Changing a nanobody against a head-tail adaptor protein

The target is a head-tail adaptor protein from Hyphomicrobiales: MIDPGRLKTRLTILAPVETPDGQGGVARDYATQATVWAAVTPLSARGEVAADAAGAVVRVRITLRSNVELGLQHRLRDRGRDYRVVSIRAIEDGRFNEIDAEQRVE

The starting nanobody, numbered sequentially rather than by an antibody scheme: QVQLVESGGGSVQAGGSLRLSCAASGSIDRILTMAWFRQAPGKGREGVAVITETTYYADAVKGRFTISQDNAKNTLYLQMNSLKPEDTAMYYCAASENGFDGYYGLKPSYYDYWGQGTQVTVSS

Folding the sequences together gives this model.
């Protein structure tokens, strides 16, 4: 059972916003949807070192309650760093979501 | 683990004013959003006003209603001016551990804690 007190980081959920680009397509931007309490666990100590991996990836695992809309098209902001959502899985009988998220640094 | 108790409802003639209060108690330190919702008979519950670090209002009440908080008393308020018969509804206080921005705070499914409601009746 996850104790809500372990969720100590205020994390911002950014929703995709699509606007017409004047060419028959859309431009995608992101707008604030909500700030939530989350646990954020760094995973990126295993940055890539192979020659074909051009830079480090900051990876995090995030636990938050399932009481907010969140999908693969959202982004997550923690202290000014924006992460893309890689995967979402329900845990604790659907009361929480566990998210893997990443940002490529350089 | 959060309790919300509304008060201040009643009957008033159109053009009148009422002030609703919601006393919050329990584990309130993690609450990031409080809001007022309303439900008229035969209709769904709809968002009225939301307060986080800022305020947001449904279009139907902009300029007439003001949401505010007194953190020293753990009390949420809704000042309702220029009341119309359309404002007749059961009014509910709601709270969430999430901090919703703008429009997102008007969705009732996002709130974990609810009061019992207080009736507002506006006669013409």
């Amino acid at each position: 059972m996850i104790d809500p007190g372990r969720l100590k980081t205020r994390l911002t959920i950014l929703a995709p916003v699509e606007t017409p680009d004047g060419q028959g397509g859309v431009a995608r931007d992101y707008a604030t949807q909500a700030t939530v309490w989350a646990a954020v666990t760094p995973l990126s100590a295993r940055g890539e070192v192979a020659a074909d991996a051009a830079g480090a990836v900051v990876r995090v695992r995030i636990t938050l309650r399932s009481n907010v809309e969140l999908g693969l098209q959202h982004r997550l902001r923690d202290r000014g760093r924006d992460y893309r959502v890689v995967s979402i899985r329900a845990i604790e009988d659907g009361r929480f979501n566990e998210i893997d998220a990443e940002q490529r640094v350089e | 683990q959060v309790q919300l108790v509304e008060s201040g409802g009643g009957s008033v003639q159109a053009g009148g004013s009422l002030r609703l209060s919601c006393a919050a108690s329990g584990s309130i330190d993690r609450i990031l959003t409080m809001a007022w919702f309303r439900q008229a008979p035969g209709k769904g519950r709809e968002g009225v006003a939301v307060i986080t670090e800022t305020t947001y209002y449904a279009d139907a009440v902009k300029g007439r209603f003001t949401i505010s908080q007194d953190n020293a008393k753990n009390t949420l308020y809704l000042q309702m001016n220029s009341l119309k018969p359309e404002d007749t509804a059961m009014y509910y206080c709601a709270a969430s551990e999430n901090g919703f921005d703008g429009y997102y705070g008007l969705k009732p499914s996002y709130y974990d804690y609810w009061g019992q409601g207080t009736q507002v009746t506006v006669s013409s």

All structures and binding effects here are computed, and only experiments could confirm them.

1. What does F100E do in the nanobody's CDR3? Prediction: affinity is lower. Phe100 rests against Ala34 on a target strand, whereas the glutamate mutant cannot be placed on the target with confidence. A small hydrophobic residue like alanine offers nothing to a carboxylate, so trading the ring for a charge probably spoils the patch. The starting design remains the running best.

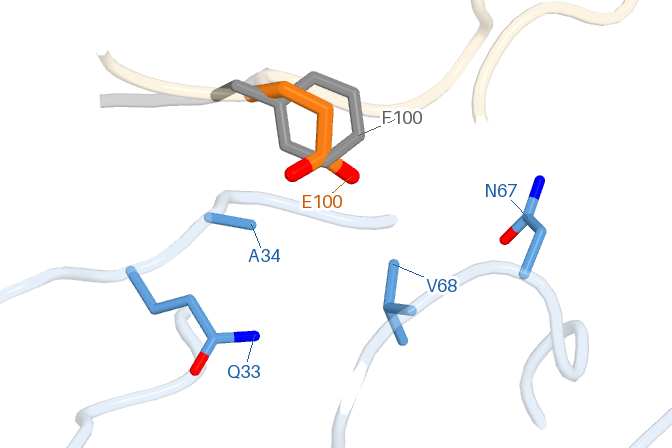
F100E near target Gln33, Ala34, Asn67 and Val68, with the old side chain gray, the new one orange and target residues blue. In every panel, a dashed line is a polar contact in that particular model; the text goes by what most predictions agree on, which may be fewer bonds.

2. How does L32R in CDR1 fare? Prediction: this mutant is a poorer predicted binder. The nanobody's Leu32 lies against target Trp37, and with arginine no reliable complex emerges. Arginine can stack on tryptophan, but a compact, greasy side chain seems to suit this spot better. Leu32 stays.

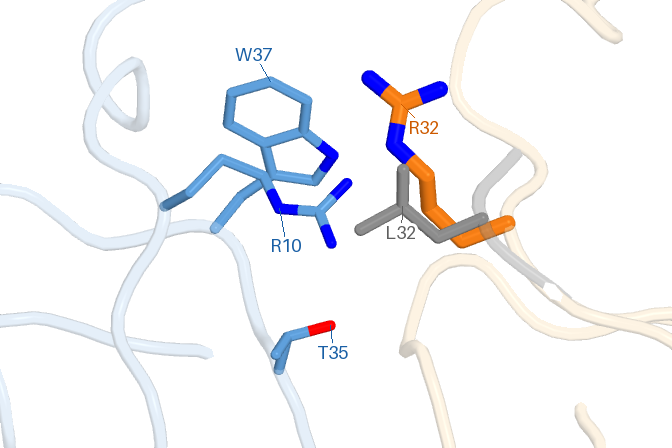
L32R with target Arg10, Thr35 and Trp37.

3. What happens when CDR3 takes both N98W and Y104E? Prediction: the pair is expected to reduce affinity. Asn98 touches target Val36 and hydrogen-bonds to Asn67, while Tyr104 leans on target Gln33. The mutant has no dependable binding mode. Replacing a small amide with a bulky indole may be the cost, or the new negative charge may be, and both changes are dropped.

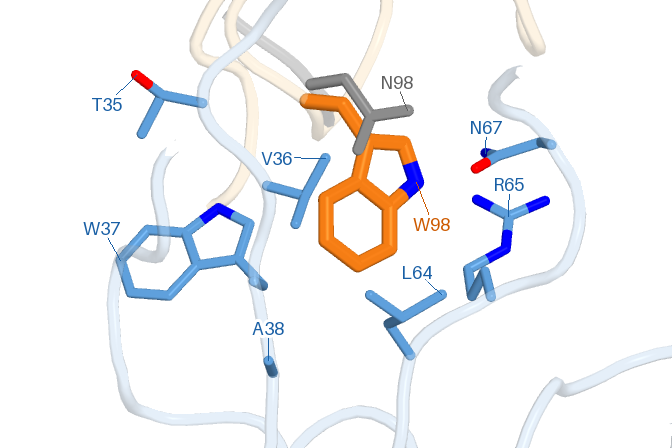
N98W, laid onto the earlier design's pose, with target Thr35 to Ala38, Leu64, Arg65 and Asn67.

4. And Y104W by itself? Prediction: the change is predicted to be neutral. Tryptophan keeps tyrosine's contact with target Gln33 and also reaches Ala15. The wider ring fits, but the extra surface it covers brings no evident benefit, so the running best keeps Tyr104.

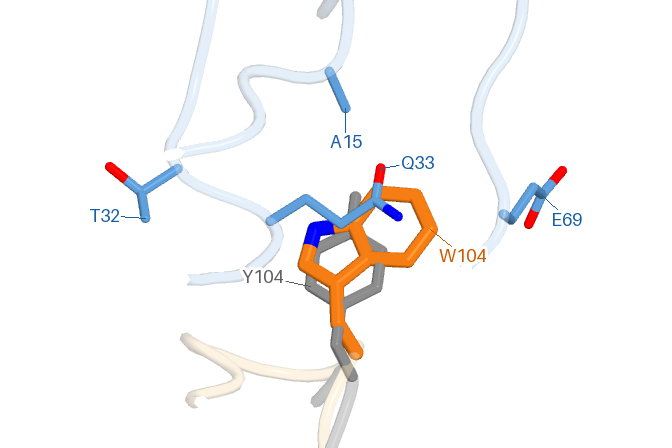
Y104W with target Ala15, Thr32, Gln33 and Glu69.

5. What comes of pairing R30G in CDR1 with Y104R? Prediction: the combination is predicted to weaken binding. Arg30 hydrogen-bonds to the backbone of target Pro4 and Leu7, lies along Trp37, and bonds to that tryptophan through its own backbone. The mutant's placement is uncertain. Glycine removes the whole side chain, a plausible cause, though the ring that Tyr104 lays on target Gln33 goes too. Neither change is kept.

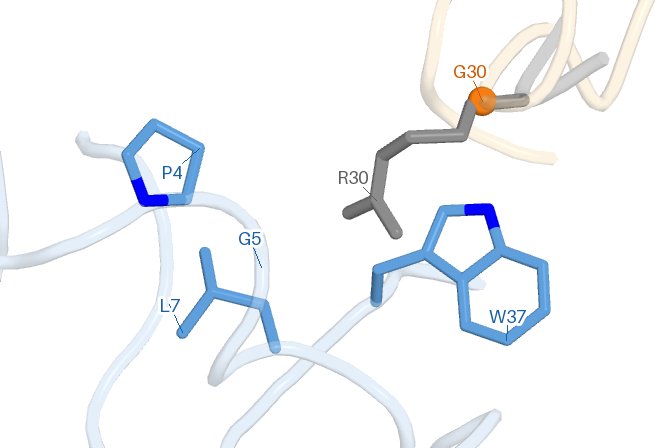
R30G with target Pro4, Gly5, Leu7 and Trp37.

6. What do F100Y and D101S do together? Prediction: affinity is higher. Tyr100 covers target Ala34 as phenylalanine did, and adds a hydrogen bond to the backbone of Asn67. Ser101 retains aspartate's contact with target Thr32 and its main-chain bond to Gln33, while also bonding to the Thr32 backbone and nestling against Gln33. Each change supplies a hydroxyl that can engage the target's backbone, so either could be responsible. This mutant becomes the running best.

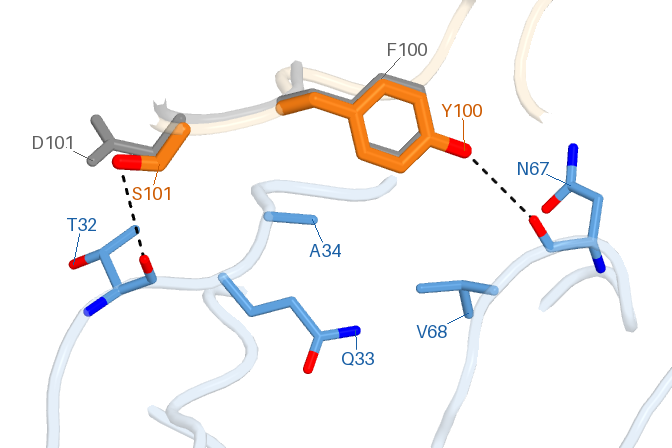
F100Y and D101S with target Thr32, Gln33, Ala34, Asn67 and Val68.

7. How does CDR1 respond to D29Y with R30T? Prediction: this is a much poorer predicted binder, with no trustworthy pose. Asp29 only grazes target Trp37, whereas Arg30 lies along it and reaches the backbone of Pro4 and Leu7. Threonine is probably too short to do the same, although the new tyrosine may contribute to the loss. Both are discarded.

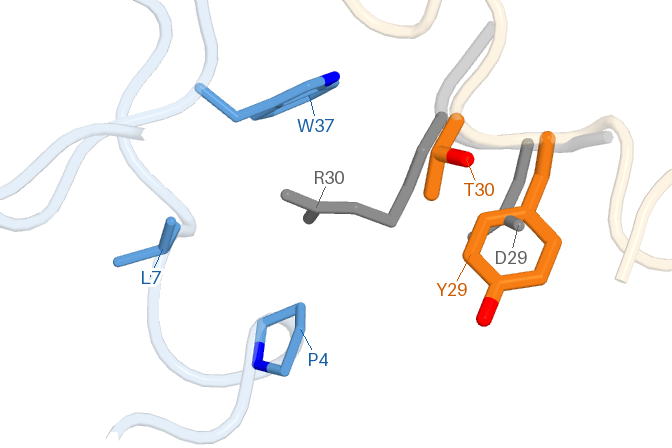
D29Y and R30T with target Pro4, Leu7 and Trp37.

8. What about R30W alongside Y100T? Prediction: the changes are expected to reduce affinity sharply, and the complex cannot be modelled with confidence. Tryptophan has bulk but lacks the flexible, hydrogen-bonding reach of Arg30 toward target Pro4 and Leu7. Threonine has a hydroxyl but is unlikely to span target Ala34 and Asn67 as Tyr100 does. With both ends of the interface altered, the blame cannot be divided, and the running best stands.

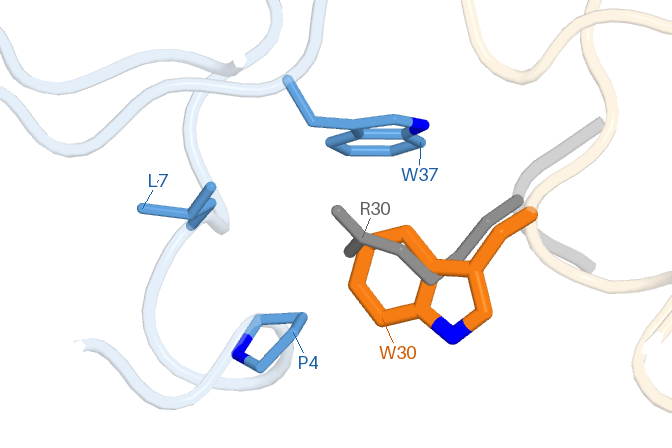
R30W with target Pro4, Leu7 and Trp37.

9. What is the effect of I28T in CDR1 plus Y104R? Prediction: the pair is predicted to be beneficial. Neither isoleucine nor threonine at position 28 makes lasting contact with the target, and Arg104 leans on target Gln33 just as tyrosine did. The nanobody's Ser101 even loses its packing on Thr32 and its main-chain bond to Gln33, so the contacts do not explain the gain. Both changes enter the running best. Since Arg104 is acceptable here, R30G looks the likelier problem in mutant 5.

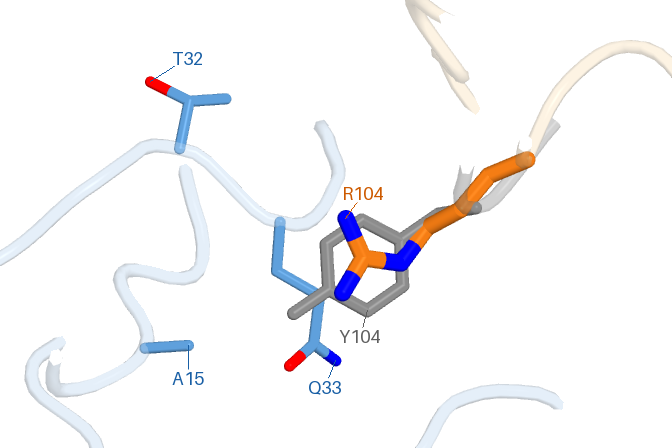
Y104R with target Ala15, Thr32 and Gln33.

10. Where do N98D and G99F lead in CDR3? Prediction: affinity is far lower, and no convincing complex forms in the model. Asn98 sits against target Val36 and bonds to Asn67, while Gly99 pairs backbone to backbone with Thr35. Aspartate gives up the amide's hydrogen-bond donor, and phenylalanine adds a ring where the chains run close together. Either could disrupt the fit, and neither is retained.

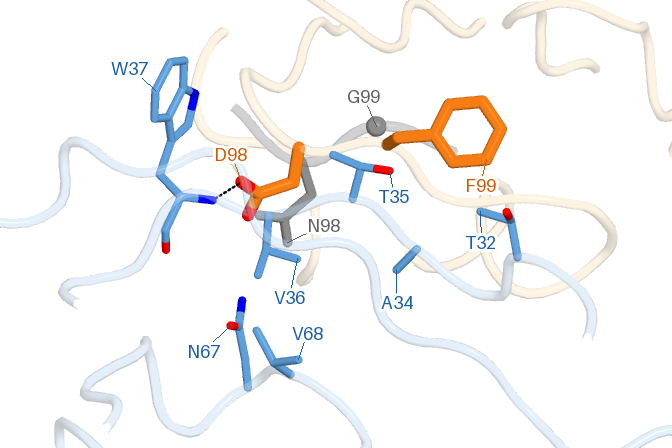
N98D and G99F with target Thr32, Ala34 to Trp37, Asn67 and Val68.

11. What does G99H do alone? Prediction: it is predicted to be strongly deleterious. Gly99 bonds to the main chain of target Thr35, but the histidine mutant finds no secure position. This single change shows that the site is sensitive in its own right, perhaps because the loop needs glycine's small size or unusual backbone freedom to meet the strand. Gly99 stays.

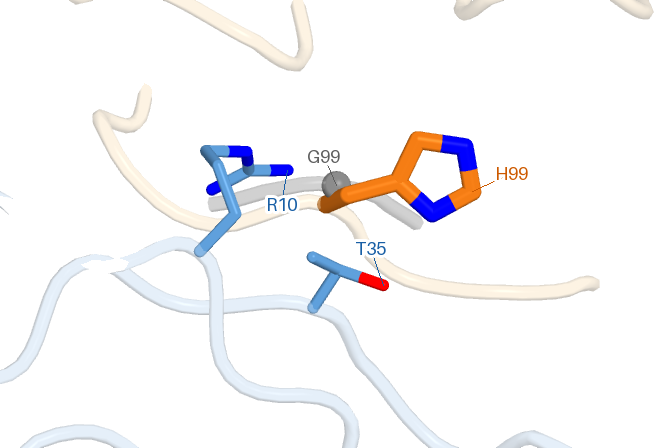
G99H with target Arg10 and Thr35.

12. How do R30F and E97Y, in CDR1 and CDR3, compare with the running best? Prediction: they are expected to reduce affinity. Phe30 still lies against target Trp37, and both positions keep their backbone bonds to it. Tyr100 also recovers its bond to the backbone of target Asn67, which had lapsed. However, phenylalanine cannot reproduce Arg30's hydrogen bond to the Leu7 backbone. That loss may matter, as may removing Glu97's charge, and the mutant is set aside.

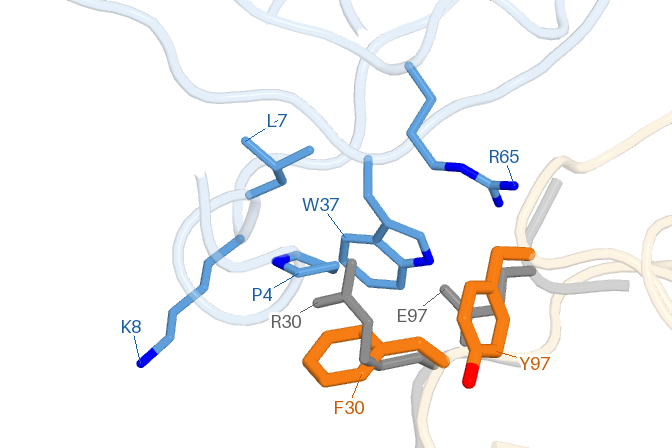
R30F and E97Y with target Pro4, Leu7, Lys8, Trp37 and Arg65.

13. What does Y100W bring? Prediction: this mutant is a better predicted binder. In the running best, Tyr100 packs only against target Ala34, while tryptophan extends to Val68 in a nearby loop. The nanobody's Ser101 also regains its hydrogen bonds to the Thr32 and Gln33 backbone, along with its packing on Thr32. The larger ring probably covers this hydrophobic patch more fully and helps seat CDR3. Trp100 joins the running best.

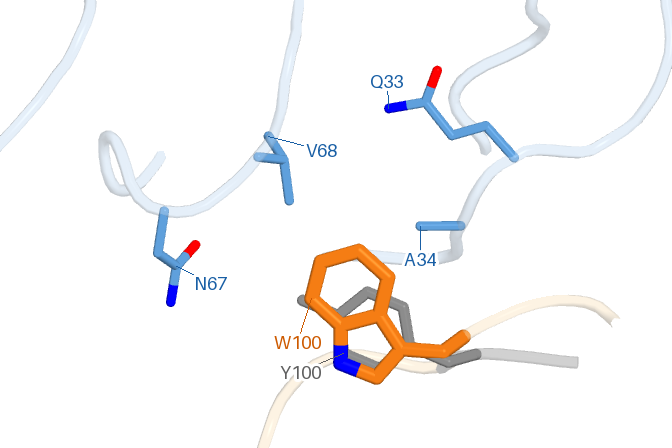
Y100W with target Gln33, Ala34, Asn67 and Val68.

14. What follows from D29I with G99L? Prediction: the pair is predicted to weaken binding severely, leaving the pose unresolved. Asp29 has only a glancing contact with target Trp37, but Gly99 holds the backbone of Thr35. Leucine probably crowds that close approach, in line with the histidine and phenylalanine mutants, though the effect of Ile29 is not separated out. Both changes are left behind.

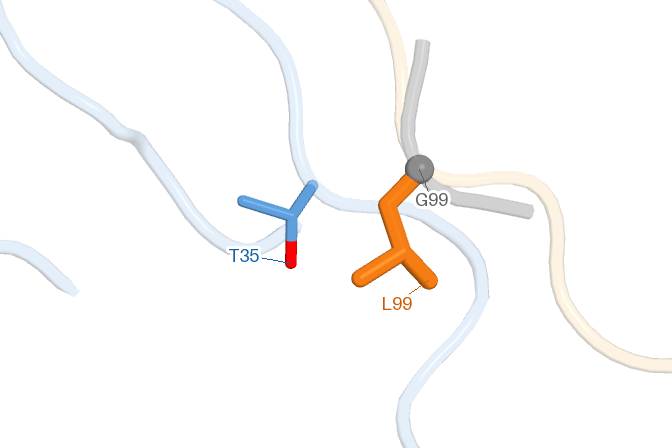
G99L with target Thr35.

15. How does L32Y combine with E97Y? Prediction: affinity is much lower. Leu32 touches target Thr35 and Trp37, whereas Tyr32 keeps Thr35 but exchanges Trp37 for Arg10. The backbone bond from position 97 likewise moves from Trp37 to Arg10. Elsewhere, the nanobody's Asn98 trades its bond to Asn67 for one to the Trp37 backbone, and Arg104 gains a salt bridge with target Glu69. Ser101 adds a bond to the Gln33 backbone but stops packing on Thr32. The rings appear to shift the interface, and the new contacts apparently do not compensate. The running best is unchanged.

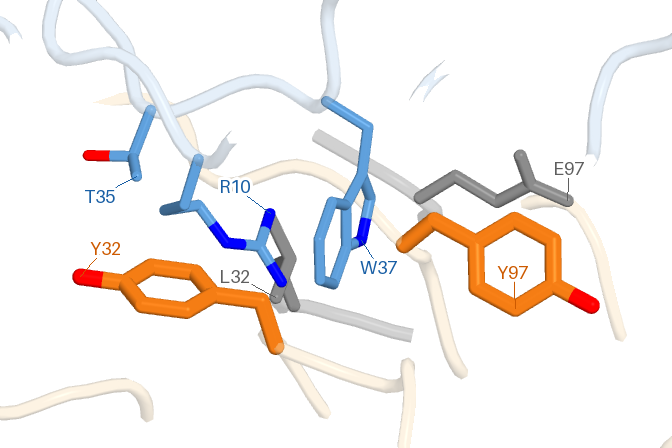
L32Y and E97Y with target Arg10, Thr35 and Trp37.

16. What does S101P do to CDR3? Prediction: affinity is about the same. Ser101 packs against target Thr32 and Gln33 and bonds to the backbone of each, while proline keeps only the packing on Gln33. The contacts do not explain why this costs so little, although proline might compensate by stiffening the loop. Ser101 is retained.

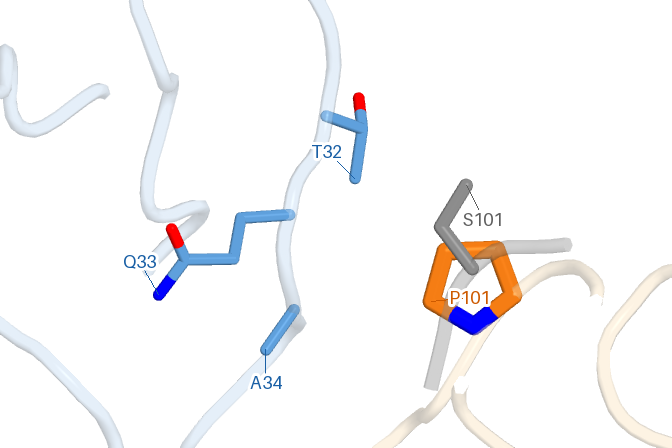
S101P with target Thr32, Gln33 and Ala34.

17. How does N98H fare on its own? Prediction: it is expected to reduce affinity greatly. Histidine preserves asparagine's contact with target Val36 and its hydrogen bond to Asn67, and it also touches Arg65. No lost contact accounts for the drop. The ring may simply fit less well than the smaller amide, and Asn98 stays.

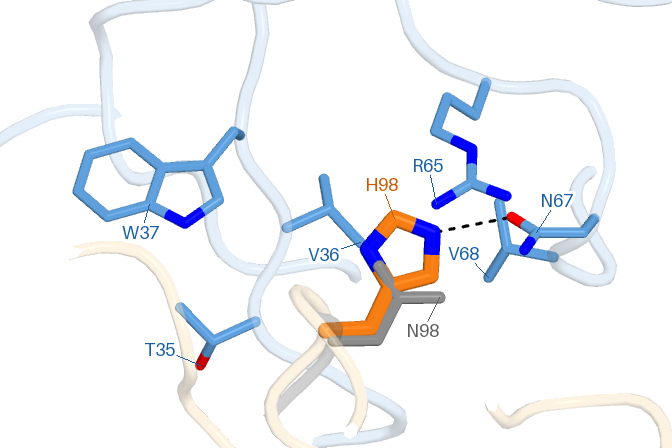
N98H with target Thr35, Val36, Trp37, Arg65, Asn67 and Val68.

18. And N98L? Prediction: leucine makes a far poorer predicted binder. It lies against target Val36 and Asn67 but cannot form asparagine's hydrogen bond to the latter, and the nanobody's Ser101 loses its bond to the Thr32 backbone. Taken with the histidine mutant, this suggests that the site needs both the shape and the polarity of asparagine. The change is not adopted.

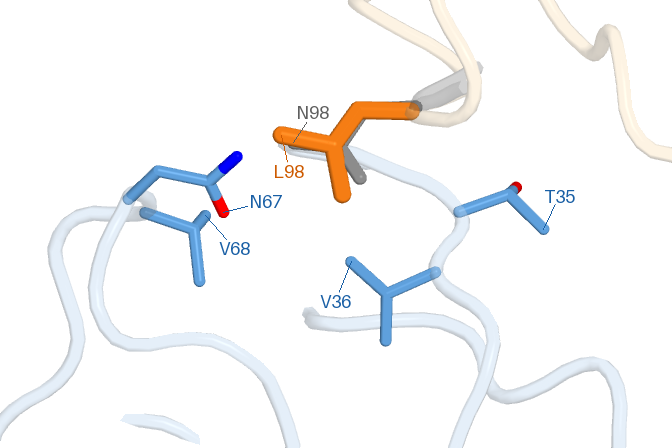
N98L with target Thr35, Val36, Asn67 and Val68.

The best design overall is mutant 13, which differs from the start by I28T, F100W, D101S and Y104R. Its predicted affinity is far higher, although the modelled interface carries only moderate confidence.

Its sequence is: QVQLVESGGGSVQAGGSLRLSCAASGSTDRILTMAWFRQAPGKGREGVAVITETTYYADAVKGRFTISQDNAKNTLYLQMNSLKPEDTAMYYCAASENGWSGYRGLKPSYYDYWGQGTQVTVSS

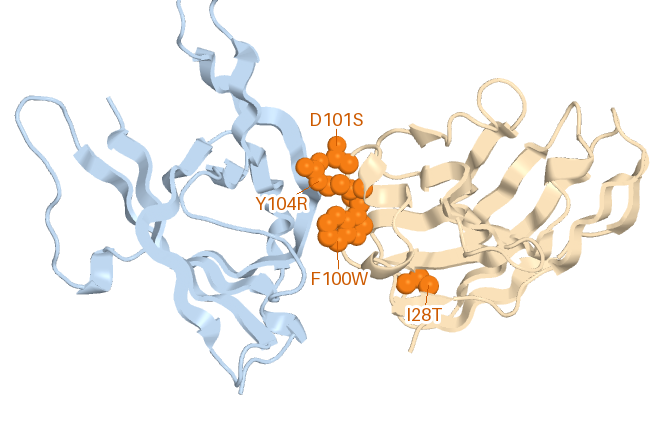
The whole final complex, with the target pale blue, the nanobody pale orange and side chains that differ from the start as orange spheres.

For this target, the predictions favor a binder that follows the strand from Thr32 to Trp37, with CDR3 supplying most of the contacts. Binder position 98 does best with asparagine, against target Val36 and Asn67, and position 99 with glycine, paired to the Thr35 backbone. Position 100 prefers a large aromatic residue, with tryptophan spanning target Ala34 and Val68. Small, uncharged serine or proline suits position 101. Position 104 accepts tyrosine, tryptophan or arginine beside target Gln33, though arginine's benefit cannot be separated from that of the binder's Thr28.

Around target Trp37, the models favor keeping the binder's Arg30, which also reaches the Leu7 backbone, together with compact, hydrophobic Leu32 and the backbone bond from Glu97. The binder's Glu53 in CDR2 adds a salt bridge with target Arg10, which no mutant tests. The changes to avoid are bulk at position 99, replacements for Asn98, glutamate at 100 and arginine at 32. Replacing Arg30 or putting tyrosine at 32 or 97 also looks unfavorable, although those changes were only tried in pairs.